Mutating a minibinder against a marine sediment macro domain

The surface this binder covers is built largely from loops, which present a tryptophan and a methionine for nonpolar packing, arginines for charge pairing, and exposed backbone for hydrogen bonds. It belongs to a macro domain-containing protein from a marine sediment metagenome, and the sequence here may be just one domain of it. None of these binders has been made or tested; structures and binding effects alike are predictions.

Target sequence: MREVKGNIWDFYDRGGWITIPTNGSTRNDGKAVMGRGLALQANQRFKGFAGGLGHFLKDHGNVSHVNYIYRAITFPVKHHWMDIADINLIEVSALTLPGILDRVELKEIYMVRVGCGNGKLDWKDVKPILEKYLDDRFIIVDKKGEEK

Starting binder, 93 residues: GEEEIREEIQEALEQMAEYMEKKSPKLYKRFEAALEEEDPEKKREFQEELAEKILDKVAGNFADEISEEELREIIMEELEKFFKREKRRLRRQ

Folding the sequences together gives this model.
Amino acid sequence: MREVKGNIWDFYDRGGWITIPTNGSTRNDGKAVMGRGLALQANQRFKGFAGGLGHFLKDHGNVSHVNYIYRAITFPVKHHWMDIADINLIEVSALTLPGILDRVELKEIYMVRVGCGNGKLDWKDVKPILEKYLDDRFIIVDKKGEEK
Amino acid sequence: GEEEIREEIQEALEQMAEYMEKKSPKLYKRFEAALEEEDPEKKREFQEELAEKILDKVAGNFADEISEEELREIIMEELEKFFKREKRRLRRQ
Repeated sequence: MREVKGNIWDFYDRGGWITIPTNGSTRNDGKAVMGRGLALQANQRFKGFAGGLGHFLKDHGNVSHVNYIYRAITFPVKHHWMDIADINLIEVSALTLPGILDRVELKEIYMVRVGCGNGKLDWKDVKPILEKYLDDRFIIVDKKGEEK
Repeated sequence: GEEEIREEIQEALEQMAEYMEKKSPKLYKRFEAALEEEDPEKKREFQEELAEKILDKVAGNFADEISEEELREIIMEELEKFFKREKRRLRRQ
């Protein structure tokens, strides 16, 4: 697992794949609840993203979803929009992600510090868990500054 | 406009009520206590805690239309109405 500084959208705009931290809840119209942060930014950029994710959550539950249209893989960090991030859910998501990259045949993917923004977790607690499962195909992007 | 914003907040309140009743007994007990709370500052502190959760859910949907502070004010208004309705409902039962 590697770490760099920057804006994850710069890596995405150059053709990279990204992960998007997500929760398991849906709106009454069936769209996924995107909340704030990177998930909101993804929803603004990727028309239909919340609808597609909402449909996936209904059929498969709160697990990672591959969106080939937008070069994005969701990374569940919360069970419900009312929750804070769940460290055990992050471990399950991290455990499953390398096999997903194998199936998609990805040689690298960019991630934020999952669960540490609006999820309220501390990176010092999340990082060791990610390092246990994620290999050098995974690049953690540490923000220099935060956009609202 | 404002009608659409309030509908989204009402949806969030319904989902929050379901969450408290089905998935978080500890939060539901705090909510029940807050309905009967006589200290207005303690009651408001809890309402503000819930408002931040609702804001996190809905703010992104209206980012180009309304400031977060204005949206928080509307959420607090809807929470007050929600508290009054829930207090009346529980006392009738």

Binder helix 1 runs past target R27 and N28 to the loop holding W81 and M82. Helix 3 meets that same loop and also reaches target R36, as does helix 4. Each candidate is made from, and compared with, the best design so far, which I call the reference.

What happens to predicted binding with E52D is that it goes down. Binder E52, in helix 3, has no steady partner, while the shorter aspartate forms a salt bridge with target R36. Meanwhile, binder Q15 stops resting against target W81, so the new charge pair may not repay the lost packing. The reference keeps E52.

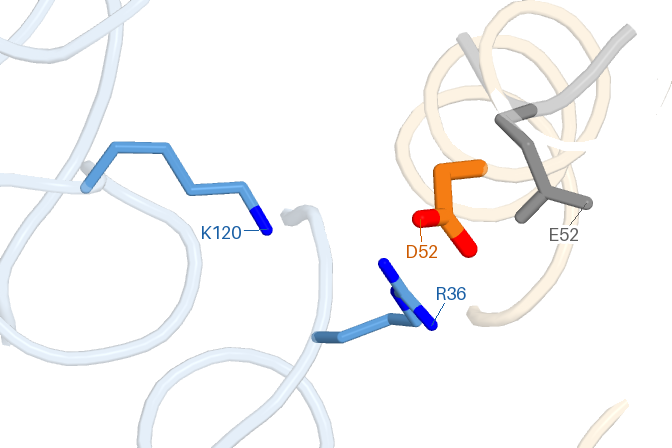
E52D beside target R36 and K120, with the old side chain in gray, the new one in orange and target residues in blue. Throughout, dashed lines are the polar contacts of just the one model drawn; the text counts only contacts that most of the models share.

K53R, in helix 3, is predicted to render the binder less sticky toward the target. The lysine lies against target M82 and hydrogen-bonds to its backbone. Arginine keeps the packing but bonds to the backbone of target N118 instead, bringing its positive charge near target K78 and K120. Helix 3 gains contacts elsewhere, while binder E11 and A12 lose theirs. Repulsion and a loosened helix 1 could both contribute, and the lysine stays.

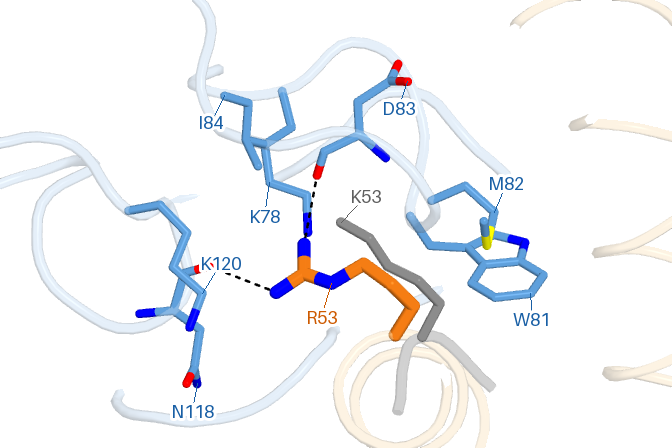
K53R among target K78, M82, N118 and K120.

Set against the reference, the A12G variant is about the same in computed binding. The alanine methyl in helix 1 sits against target W81, which glycine only grazes. That small contact appears dispensable, but with nothing gained, the mutation is not carried forward.

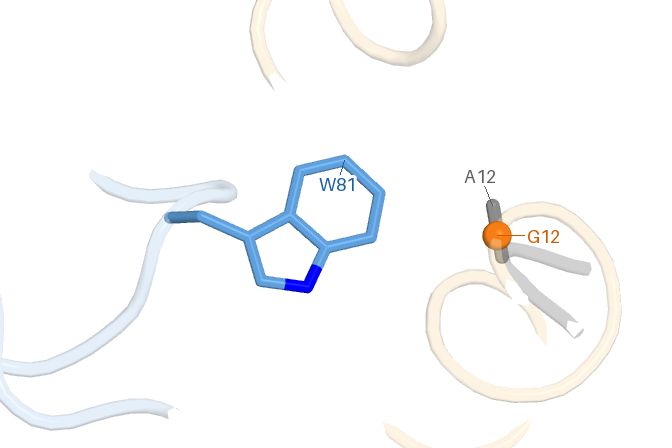
A12G next to target W81.

With D56N, modelled binding goes down. This helix 3 aspartate lies against target R36 and forms a salt bridge with it. Asparagine keeps the packing and offers a hydrogen bond, but is neutral, which suggests that the charge matters here. Binder Q15 also loses its packing with target W81. D56 stays.

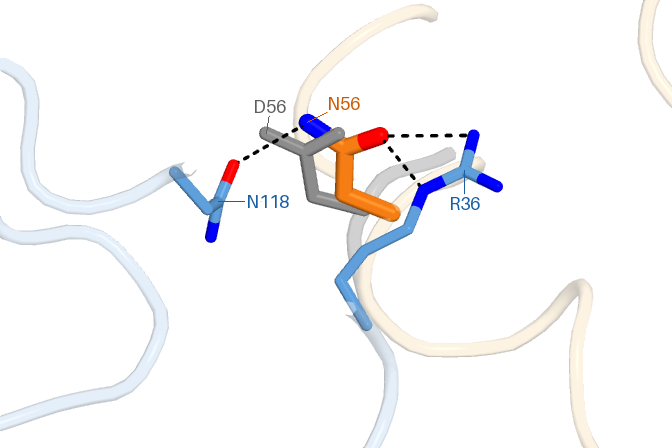
D56N with target R36 and N118.

K53Q makes the binder far less sticky in the prediction. Like the lysine, glutamine touches target M82 and hydrogen-bonds to its backbone, although the packing between binder Q15 and target W81 disappears. These contacts do not explain so large a drop. Since arginine also fares worse, the site may prefer lysine's particular combination of shape and charge, which the reference retains.

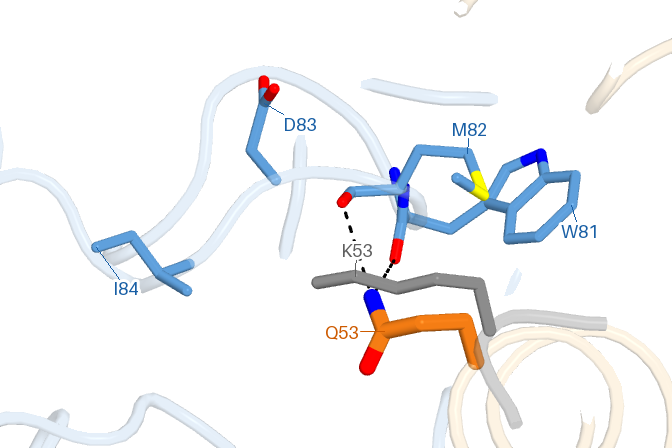
K53Q beside target W81, M82, D83 and I84.

When E68Y is compared with the reference, its predicted binding is far inferior. The glutamate reaches from helix 4 to form a salt bridge with target R36, whereas tyrosine merely leans against that arginine. Binder N61 picks up contact with target R27, and binder Q15 loses packing with target W81. The missing charge pair is the likeliest cause, and the candidate is dropped.

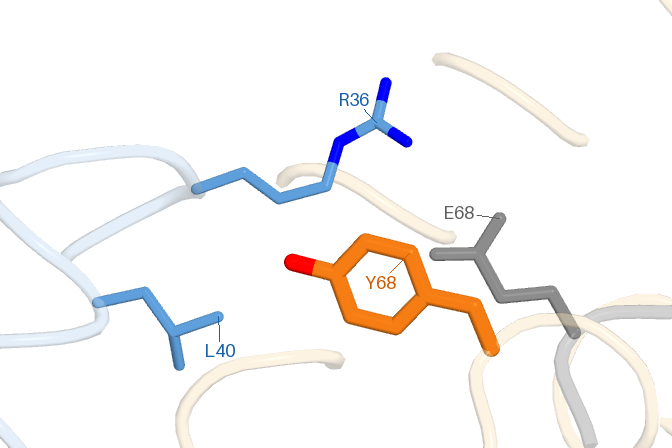
E68Y near target R36 and L40.

The expected effect of Y19H is that binding falls. This helix 1 tyrosine spreads across target H80, M82 and D83 and hydrogen-bonds to D83. Histidine preserves the hydrogen bond, but its smaller ring covers only H80 and M82. Packing is also lost between binder Q15 and target W81, and between binder L55 and target R36. The larger ring seems to seat the binder better, and it stays.

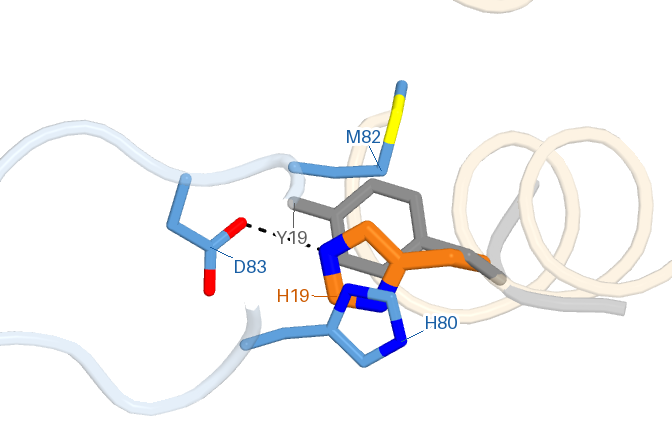
Y19H against target H80, M82 and D83.

E11D leaves the modelled binder less sticky. In helix 1, glutamate lies along target N28 and hydrogen-bonds to its backbone; aspartate, one carbon shorter, bonds to the side chain instead. Binder E8 loses its salt bridge to target R27, A12 its contact with target W81, and Q15 its bond to the target T26 backbone. New contacts along helix 3 apparently cannot make up for this, so E11 remains.

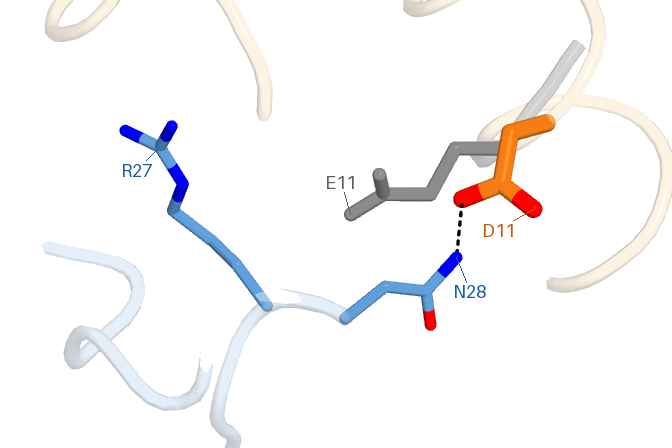
E11D with target R27 and N28.

Next to the reference, Y19N shows far inferior computed binding. Where tyrosine covers target H80, M82 and D83, the asparagine variant cannot be placed reliably on the target, so there are no new contacts to interpret. Taken with the histidine result, this suggests that the loop needs a broad aromatic surface: a smaller ring costs something, and losing the ring costs more. The reference keeps Y19.

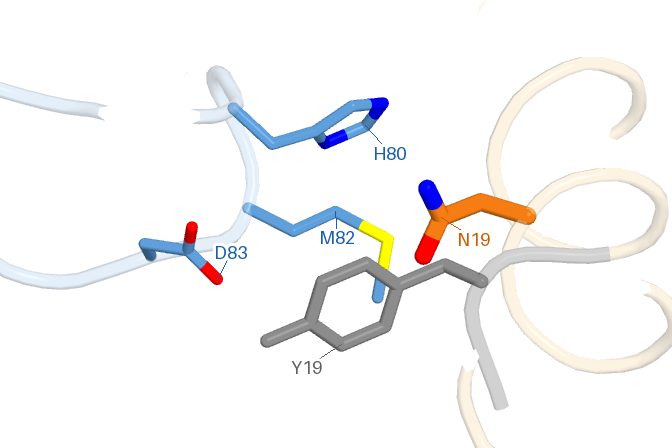
Y19N beside target H80, M82 and D83.

With A59Q, predicted binding goes down. The helix 3 alanine has no persistent contact, while glutamine reaches target L40. However, binder Q15 gives up both its bond to the target T26 backbone and its packing with target W81. The longer side chain may shift the binder at the expense of helix 1, and it is not kept.

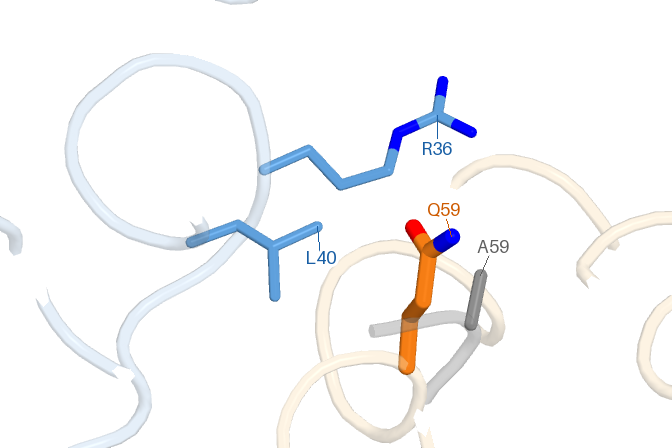
A59Q near target R36 and L40.

D56L is expected to render the binder less sticky toward the target. Leucine rests against target R36 as the aspartate does, but cannot form the salt bridge, and neighboring binder L55 loses its contact with that arginine. Polar asparagine and nonpolar leucine both fall short here, which points to the negative charge as the useful feature. The aspartate stays.

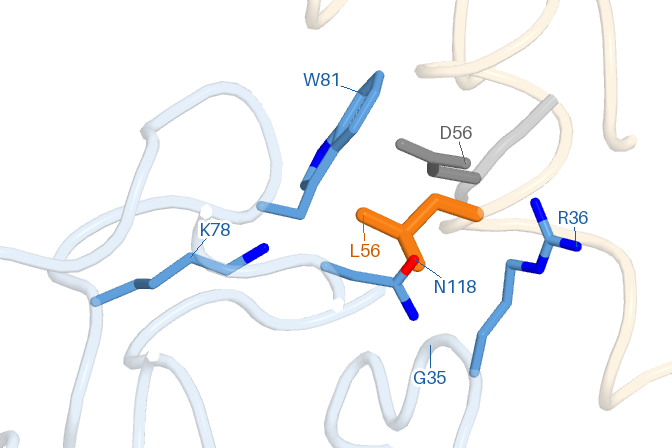
D56L among target G35, R36, K78, W81 and N118.

The G60S variant is set against the reference, and its predicted binding is superior. The helix 3 glycine only brushes target G35 and L40, while serine settles against L40 and hydrogen-bonds through its own backbone to target N43. Nearby, binder A59 meets target R36, A63 meets target Q44, and D64 forms a salt bridge with target K47. Binder E11 and A12 lose their contacts, but the closer fit of helix 3 seems to outweigh that. This candidate becomes the reference.

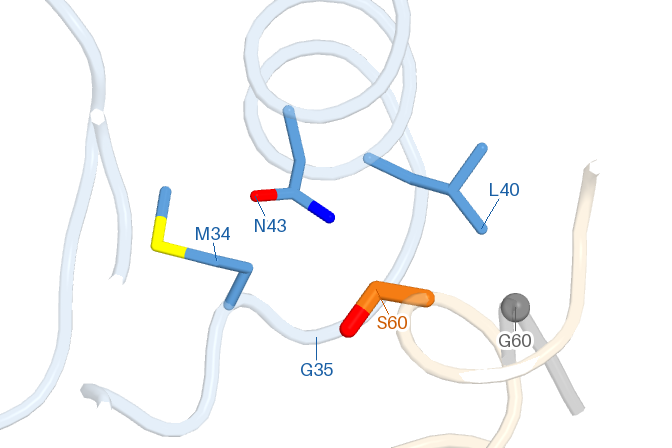
G60S among target M34, G35, L40 and N43.

What happens when A63L is added to that design is that computed binding drops steeply. The helix 3 alanine tucks against target L40 and Q44, yet the larger leucine hardly contacts either. A plausible reading is that a methyl group fits against this target helix, while a branched side chain cannot settle there. The reference keeps A63.

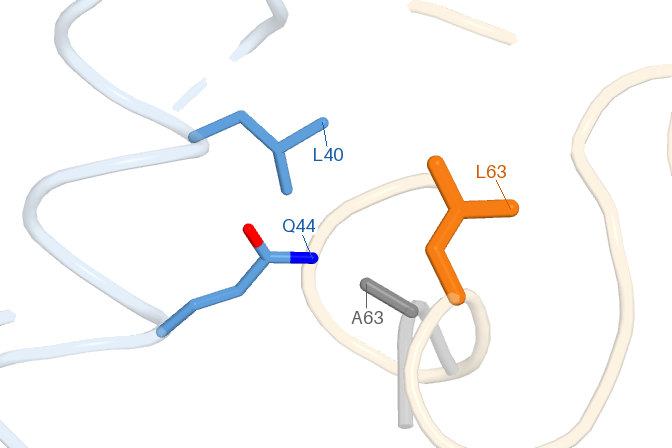
A63L beside target L40 and Q44.

K57R is predicted to make the binder stickier toward the target. The helix 3 lysine rests on target V33 and W81. Arginine keeps both and adds target R27, despite their like charges; flat guanidinium groups can stack, which may make that approach tolerable. Binder E11 also regains its hold on target N28, and binder Q15 gains a hydrogen bond to target W81, so part of the benefit may come through helix 1. K57R joins G60S in the reference.

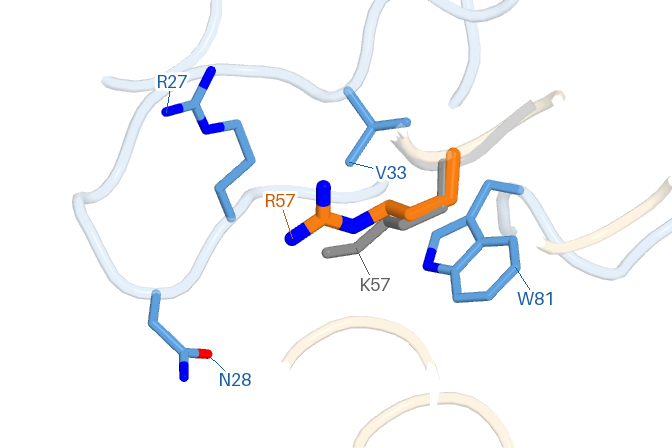
K57R among target R27, N28, V33 and W81.

Compared with the reference, the S60L variant is far inferior in modelled binding. Serine touches target L40 and N43, with a backbone hydrogen bond to N43. Leucine adds contact with target M34 but loses that bond. Binder D56 gains packing with target R36, while binder R57, A59 and A63 lose theirs with target R27, R36 and L40, respectively. Position 60 seems to have room for more than glycine but less than leucine, so serine stays.

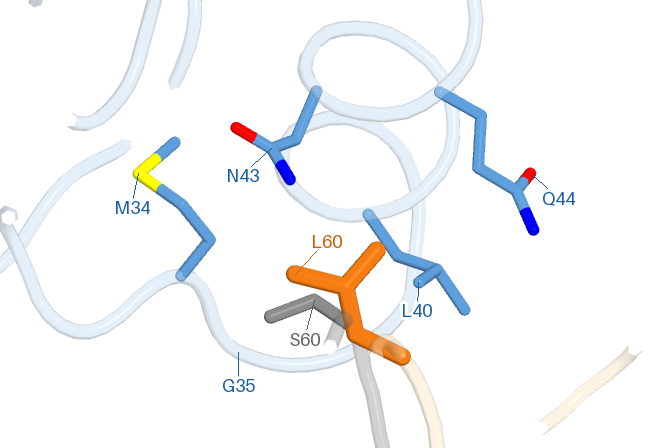
S60L among target M34, L40, N43 and Q44.

The best design overall is G60S/K57R, which has a confidently modelled interface and is predicted to bind better than the start.

Final sequence: GEEEIREEIQEALEQMAEYMEKKSPKLYKRFEAALEEEDPEKKREFQEELAEKILDRVASNFADEISEEELREIIMEELEKFFKREKRRLRRQ

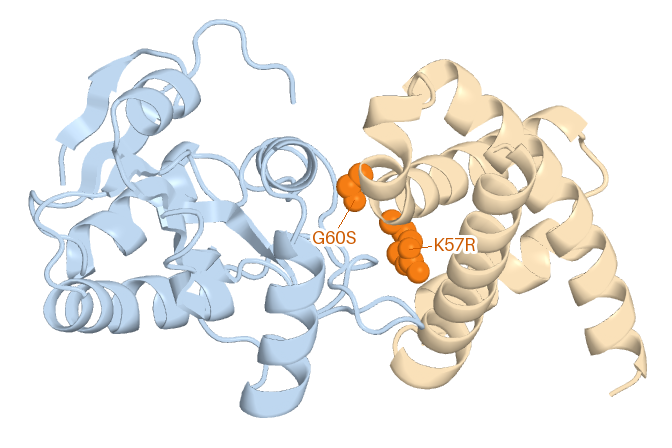
The whole final complex, with the target in pale blue, the binder in pale orange and the G60S/K57R side chains as orange spheres.

The predictions favor acidic side chains at binder positions 56 and 68 to pair with target R36, although adding a bridge through aspartate at 52 does not help. At the target loop from H80 to D83, they favor tyrosine at binder position 19 and lysine at 53, with arginine at 57 spanning target W81, V33 and R27. Binder position 11 does better with glutamate's reach toward target N28, while 12 accepts alanine or glycine. Toward target L40, N43 and Q44, small binder residues do best: alanine at 59 and 63, and serine at 60. The predictions argue against adding bulk there, neutralizing the acids around target R36, or shrinking binder Y19.